Side-chain replacements in a minibinder against IF-1

A loop proline, with a tyrosine right beside it, was the most distinctive residue of the site on the target, translation initiation factor IF-1. The binder was a helical miniprotein of 92 residues. All structures and binding effects here were inferred by computation, not observed.

Target sequence: MIETSGVIEKEQGNGFYLVTLEQPEGHQCLCRAAGKLTKFRIKLLAGDKVLVEISPYDLTRGRITYRERNAGAGGGRGGPKSSGNRPGGPRRK

Starting binder: SREAELARKIATVVRKTRAAIRRVEELIRRPSVSPGLVAEARDFMREARGQERKLLRAQRRGRPYAEVKSHYNKLYLFLMRLERIRSEAEAQ

Co-folded model of the target and the binder:
């Protein structure tokens, strides 16, 4: 899988979202939400900044693995947790 | 123009891809690098070389902007993975 970031352009239907990548700029992928986003009922809307995993078998397809909370409107909503969410750390060599 | 900007981006991604391939080839000769990472590295280097050839051929033949941009995007995605493979190999 190739990991990168993008912005949701629109809901495409049938559980798919059209995502425009930031790098490479303008590349579009048809993506589904990863199971954890669905499990936690994370809403995905046009304009949301997301992380995606792109299939090496079809570079126009991927899955959304994370939604950033600060897309667009800014920081008044839900107050971001600016600390305490650091994964990994010492067990990485 | 968008064509001139794309040409600059192509030159950059091709240079970076060639540098990444050279570095990854060096790294995967080290015995510390796992066989799984070696196999993945070889697969992605092969894909990146093939995609670079497609991109440069399309550019040389004057193919439409959207087609050249599509080849550029694909090479960029392979480069992103190659750079991650390089980082993982360096850590081993």
């Amino acid at each position: 899988m190739i990991e990168t970031s993008g912005v949701i352009e629109k809901e495409q239907g049938n559980g798919f979202y059209l995502v425009t990548l930031e790098q490479p700029e303008g590349h579009q992928c048809l993506c589904r939400a990863a199971g954890k986003l669905t499990k936690f009922r994370i809403k995905l809307l046009a304009g949301d900044k997301v992380l995606v995993e792109i299939s090496p078998y079809d570079l126009t397809r991927g899955r959304i693995t994370y939604r950033e909370r600060n897309a667009g409107a800014g920081g008044g909503r839900g107050g971001p947790k600016s600390s305490g969410n650091r994964p990994g750390g010492p067990r990485r060599k | 123009s968008r064509e001139a900007e794309l040409a600059r981006k192509i030159a950059t991604v091709v240079r970076k891809t060639r540098a990444a391939i050279r570095r990854v080839e060096e790294l995967i000769r080290r015995p510390s690098v796992s066989p799984g990472l070696v196999a993945e590295a070889r697969d992605f280097m092969r894909e990146a070389r093939g995609q670079e050839r497609k991109l440069l051929r399309a550019q040389r033949r004057g193919r439409p902007y959207a087609e050249v941009k599509s080849h550029y995007n694909k090479l960029y995605l392979f480069l992103m993975r190659l750079e991650r493979i390089r980082s993982e190999a360096e850590a081993q």

Each candidate made replacements in the parent sequence, meaning the best binder so far. The starting binder could not be placed reliably on the target, so its residues had no assignable contacts.

1. Y72I, N73M and R81L put aliphatic side chains at three positions of binder helix 3. Following these replacements, the complex showed impaired predicted binding. Placement remained uncertain, and the three effects could not be separated.

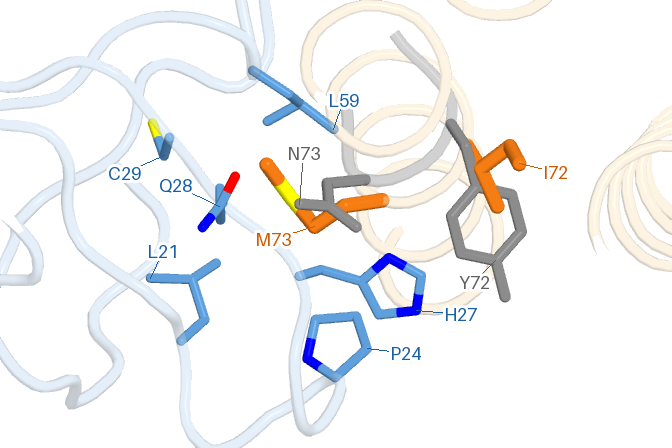
N73M and Y72I near target Pro24, His27 and Leu59, with the old binder laid onto the new pose, old side chains gray, new ones orange and target residues blue. The close-ups each come from a single predicted structure, whose polar contacts are dashed; the text counts only contacts that most of the models share.

2. K74M removed the charge of binder Lys74 in helix 3 but kept a long, flexible chain. With it in the sequence, predicted affinity was essentially unchanged. No dependable interface emerged, and the parent sequence stayed.

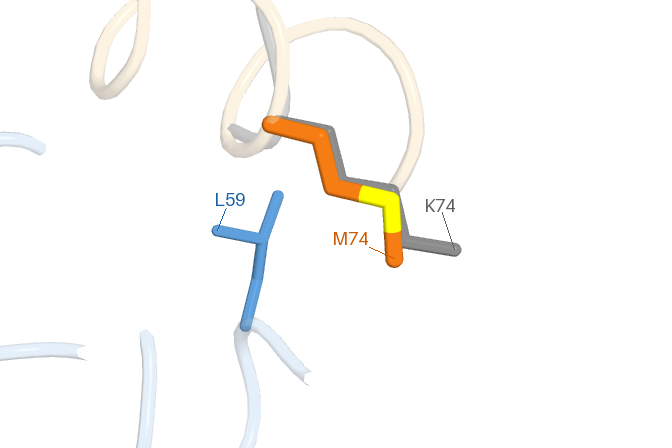
K74M beside target Leu59.

3. L77F exchanged binder Leu77, in the same helix, for a larger, aromatic residue. Carrying it, the modelled complex appeared less stable than the parent's. The pose was too uncertain to say why.

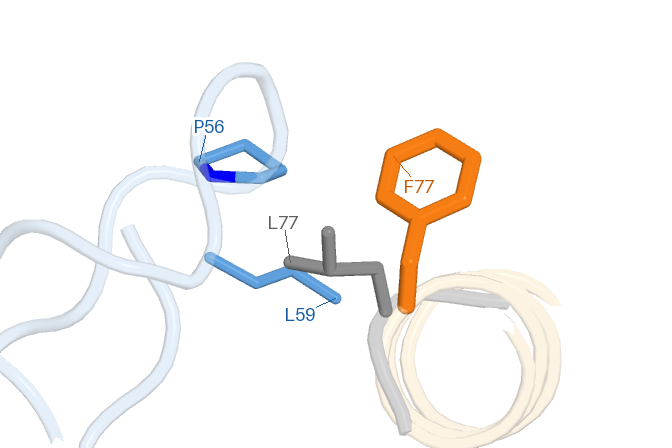
L77F near target Pro56 and Leu59, with the old binder superposed on the new pose.

4. N73Q lengthened the amide side chain of binder Asn73 by one methylene. The predicted interface was plausibly less stable, and there were no trustworthy contacts to interpret.

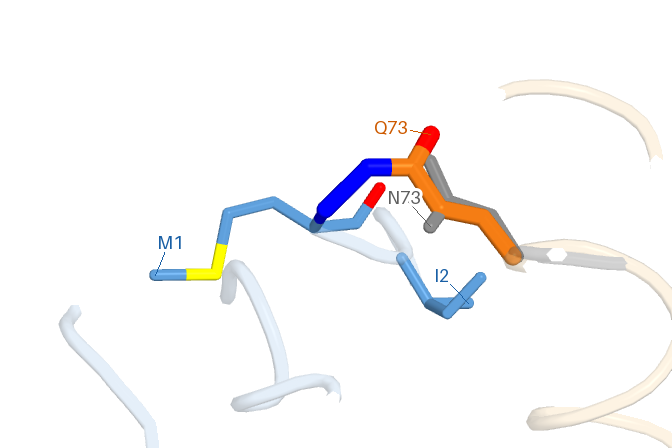
N73Q near target Met1 and Ile2, with the old binder superposed on the new pose.

5. K9R in helix 1 and R81K in helix 3 swapped basic residues, while L77A cut a leucine back to a methyl group. The prediction was for probably looser binding than the parent's. With placement unresolved, no single replacement could be blamed.

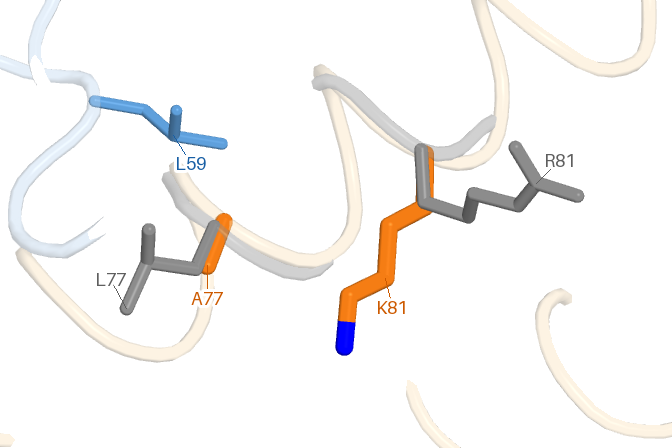
L77A and R81K near target Leu59, with the old binder superposed on the new pose.

6. K69D reversed the charge of binder Lys69 in helix 3. Following it, computed binding was impaired. The binder again found no definite pose, leaving the cause open.

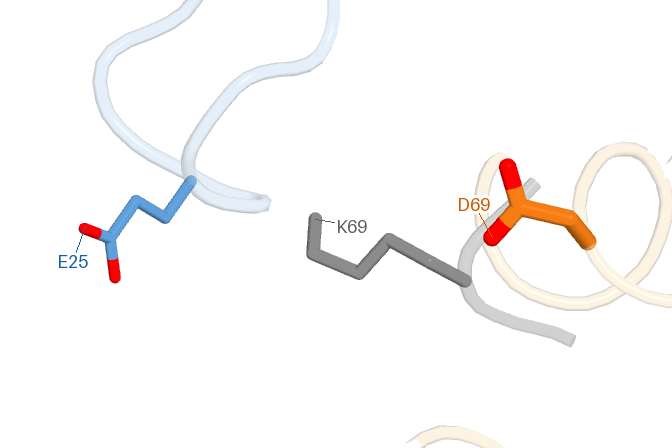
K69D beside target Glu25.

7. Y76I traded the phenol ring of binder Tyr76 for a β-branched aliphatic group. Once it was in place, expected affinity was lower. The model offered no reliable contacts to explain this.

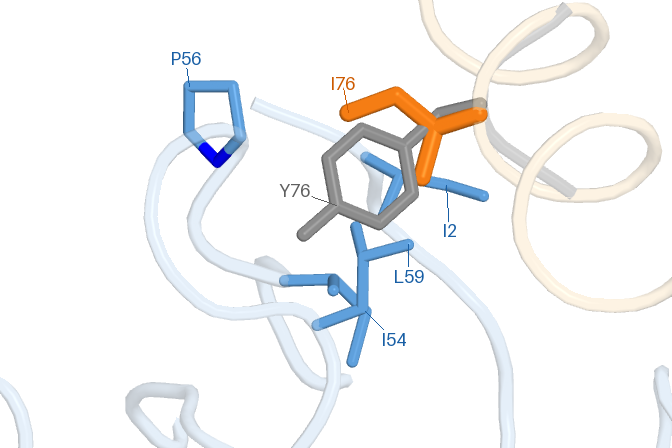
Y76I near target Ile2, Ile54, Pro56 and Leu59, with the old binder superposed on the new pose.

8. N73T, Y76T and R84H placed two threonines and a histidine along helix 3. Carrying them, the modelled complex appeared less stable and remained poorly defined. Threonine's low helix propensity may have contributed.

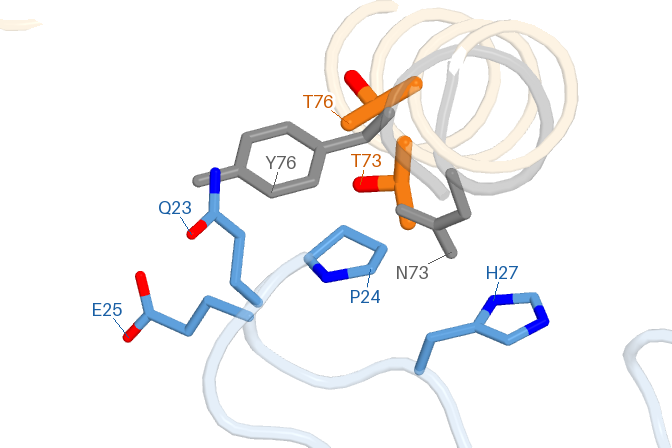
N73T and Y76T near target Gln23, Pro24, Glu25 and His27.

9. L77Y gave binder position 77 a ring with a polar tip. The predicted interface was plausibly less stable, still without a settled pose. Together with the phenylalanine and alanine candidates, this hinted that a medium-sized aliphatic residue suited the position.

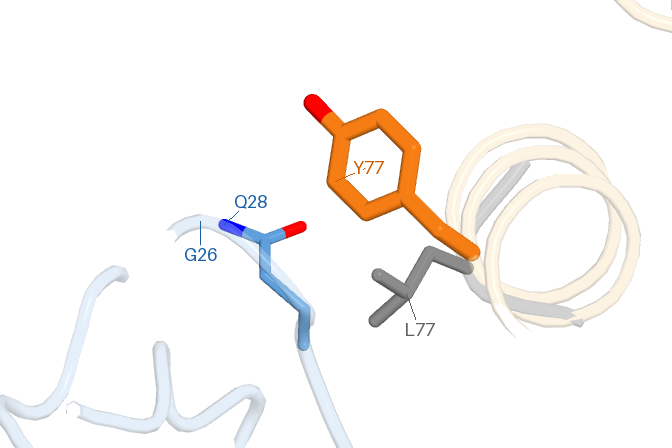
L77Y near target Gly26 and Gln28, with the old binder superposed on the new pose.

10. R81M replaced binder Arg81, which had no assignable partner, with an uncharged, flexible chain. Predicted binding was probably far tighter, and this candidate became the parent sequence. The binder now took a definite pose, with its Met81 against target Ile2 and Pro56. That nonpolar patch presumably accepted a thioether much more readily than a charged guanidinium. Leucine had brought no such gain in candidate 1, although two other replacements accompanied it.

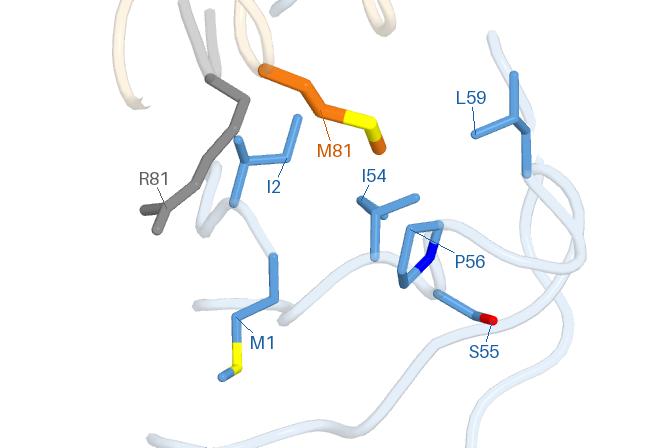
R81M among target Met1, Ile2, Ile54, Ser55, Pro56 and Leu59.

11. Q59V, F78L and R84N came together. Binder Gln59 in helix 2 had no persistent partner, while binder Phe78 rested on target Leu59 and binder Arg84 hydrogen-bonded to the backbone of target Met1. Following the replacements, predicted binding was impaired. In the binder, Val59 stayed unengaged, Leu78 kept the phenylalanine's contact and Met81 reached target Ile54, but Asn84 only grazed target Met1 and Ile2. The lost hydrogen bond was a likely cause, though it was not tested alone.

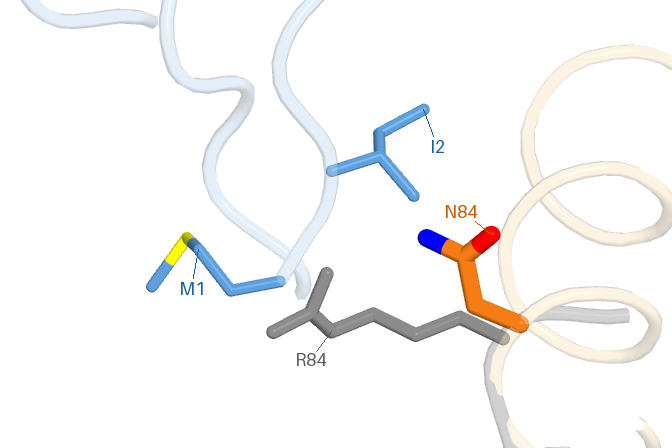
R84N beside target Met1 and Ile2.

12. M81H put an imidazole where binder Met81 lay against target Ile2 and Pro56. With it in the sequence, predicted affinity was far lower. Histidine touched the same residues, but binder Arg84 lost its bond to target Met1. A rigid, polar ring probably fitted this greasy patch poorly.

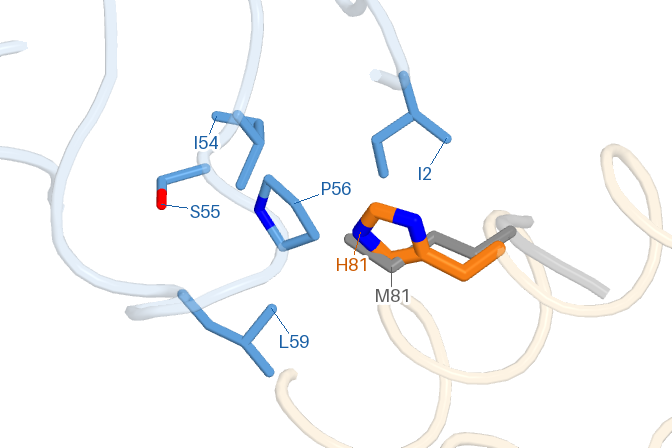
M81H among target Ile2, Ile54 and Pro56.

13. E5R, E47I and F78L altered one residue in each helix. Neither binder glutamate had a lasting target contact, and binder Phe78 lay on target Leu59. Carrying all three, the modelled complex appeared more stable, and they entered the parent sequence. Binder Ile47 met target Pro56 and Tyr57, and binder Leu78 touched Pro56 as well as Leu59. Binder Asp43 gained packing and a hydrogen bond with target Tyr57, while binder Leu77 reached target Leu21. Closer engagement of helix 2 seemed a reasonable explanation, but no replacement was isolated.

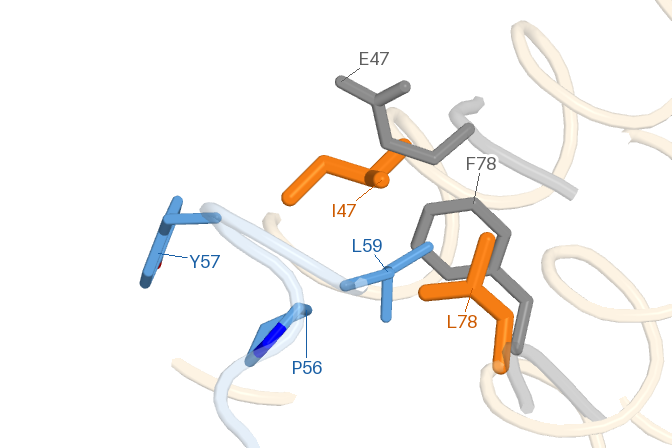
F78L and E47I around target Pro56, Tyr57 and Leu59.

14. Y76A removed the ring of binder Tyr76, which lay over target Gln23 and Pro24 and hydrogen-bonded to the glutamine. The predicted interface was plausibly less stable. Alanine reached only Pro24. Binder Leu77 picked up target Ile2, but binder Ile47 and Leu78 left target Pro56, and binder Asp43 lost its packing against target Tyr57. The ring may have helped seat the whole binder.

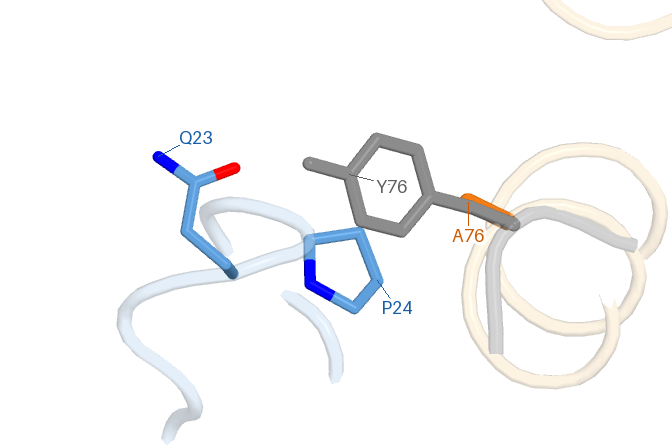
Y76A beside target Gln23 and Pro24.

15. L78I, M80S and R84M changed binder residues that touched, respectively, target Pro56 and Leu59, target Ile2, and the target Met1 backbone. Predicted binding was probably far looser than the parent's, and the binder could no longer be placed reliably. Added β-branching, lost nonpolar surface and a missing hydrogen-bond donor could each have contributed.

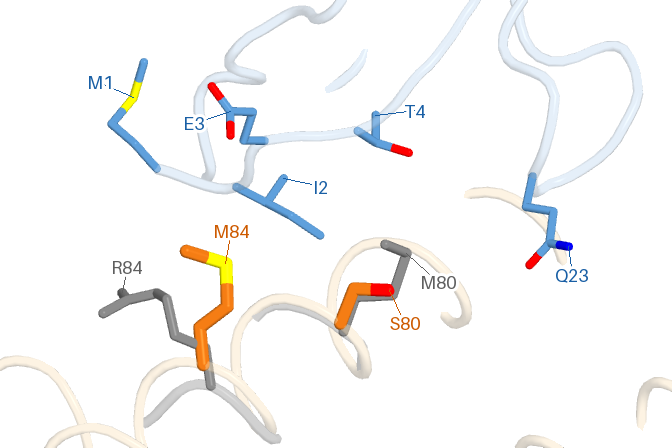
R84M and M80S near target Met1, Ile2, Thr4 and Gln23.

16. M80T shortened binder Met80, which leaned on target Ile2. Following it, the complex showed impaired computed binding. Threonine held no consistent contact and was probably too short. Although binder Leu77 now touched target Ile2, binder Ile47 and Leu78 slipped off target Pro56, and binder Tyr76 lost its bond to target Gln23.

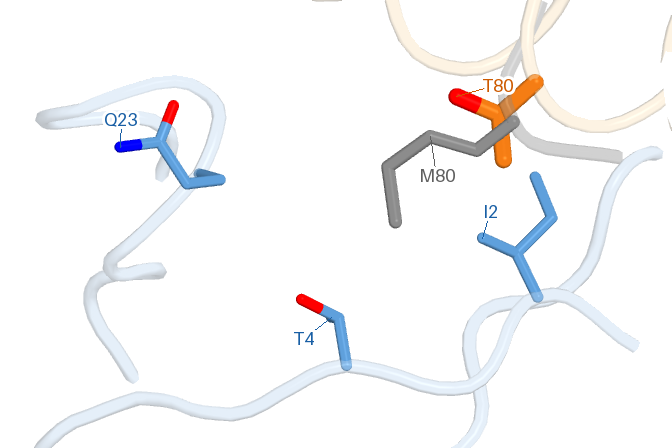
M80T near target Ile2, Thr4 and Gln23.

17. K74Q substituted a neutral amide for binder Lys74, which ran along target Leu59. Once it was in the sequence, expected affinity was far lower. Glutamine kept that contact, and binder Asn73 gained a hydrogen bond to target His27. However, binder Ile47 and Leu78 lost target Pro56, and binder Met80 lost target Ile2. Lysine's long aliphatic stem may have mattered, which would fit the neutral result with methionine, although that candidate lacked a defined pose.

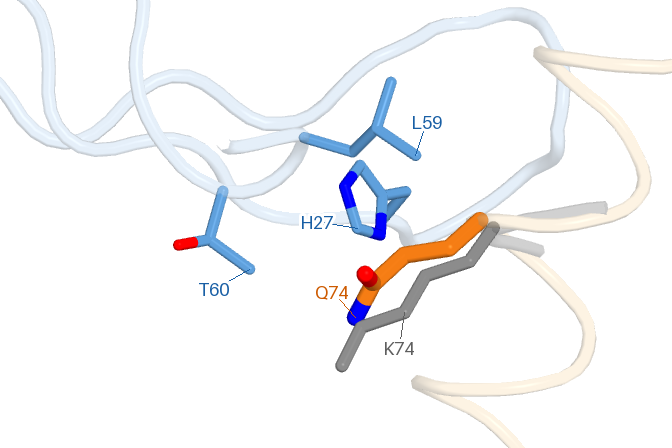
K74Q near target His27, Leu59 and Thr60.

18. F44V reduced binder Phe44 in helix 2, which sat against target Pro56. The predicted interface was plausibly more stable, and the replacement was kept. Valine retained the proline contact, binder Glu40 gained a hydrogen bond to the backbone of target Met1, and binder Met81 also reached Met1. The smaller side chain perhaps let the helices settle closer.

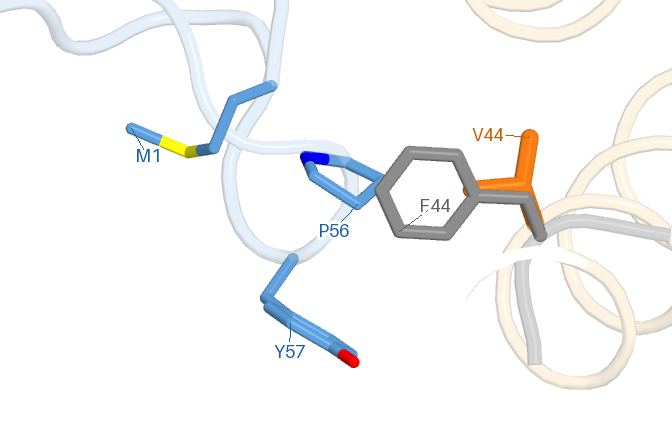
F44V near target Met1, Pro56 and Tyr57.

Candidate 18 was the best overall, carrying E5R, F44V, E47I, F78L and R81M. It was predicted to bind far better than the starting sequence, through a confidently modelled interface.

Final binder: SREARLARKIATVVRKTRAAIRRVEELIRRPSVSPGLVAEARDVMRIARGQERKLLRAQRRGRPYAEVKSHYNKLYLLLMMLERIRSEAEAQ

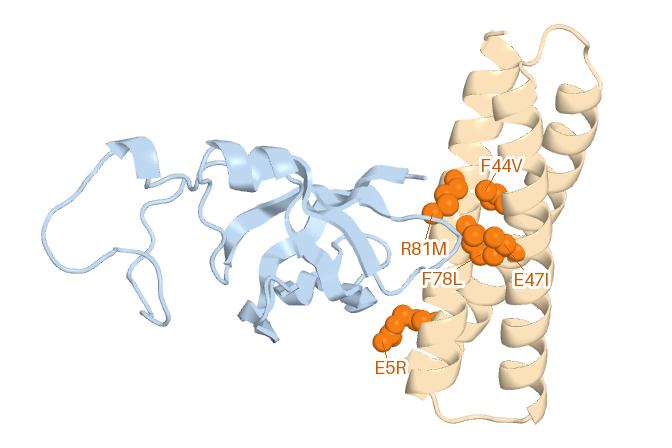
The whole final complex, with the target pale blue, the binder pale orange and side chains that differ from the start as orange spheres.

The predictions favored a nonpolar face, built from binder helices 2 and 3, over target Ile2, Ile54, Pro56 and Leu59. The clearest preference was for methionine at binder position 81, which finally touched target Met1, Ile2 and Ile54 through Pro56. Binder Leu77 bridged target Leu21, Pro24, His27, Ile54 and Leu59. Modest aliphatic residues at binder positions 44, 47 and 78 surrounded the proline, although only Val44 was tested alone.

Around this core, the predictions favored binder side chains with reach: Lys74 along target Leu59, Tyr76 over target Gln23 and Pro24, and Met80 on target Ile2. Hydrogen bonds completed the modelled interface, from binder Glu40 and Arg84 to the target Met1 backbone, binder Asp43 to target Tyr57, and binder Lys69 to the target Glu25 backbone. In the binder, the predictions argued against charged or polar residues at 81, a bulky ring at 44, glutamine at 74, shortening 76 or 80 and, less certainly, aromatics at 77 or giving up Arg84.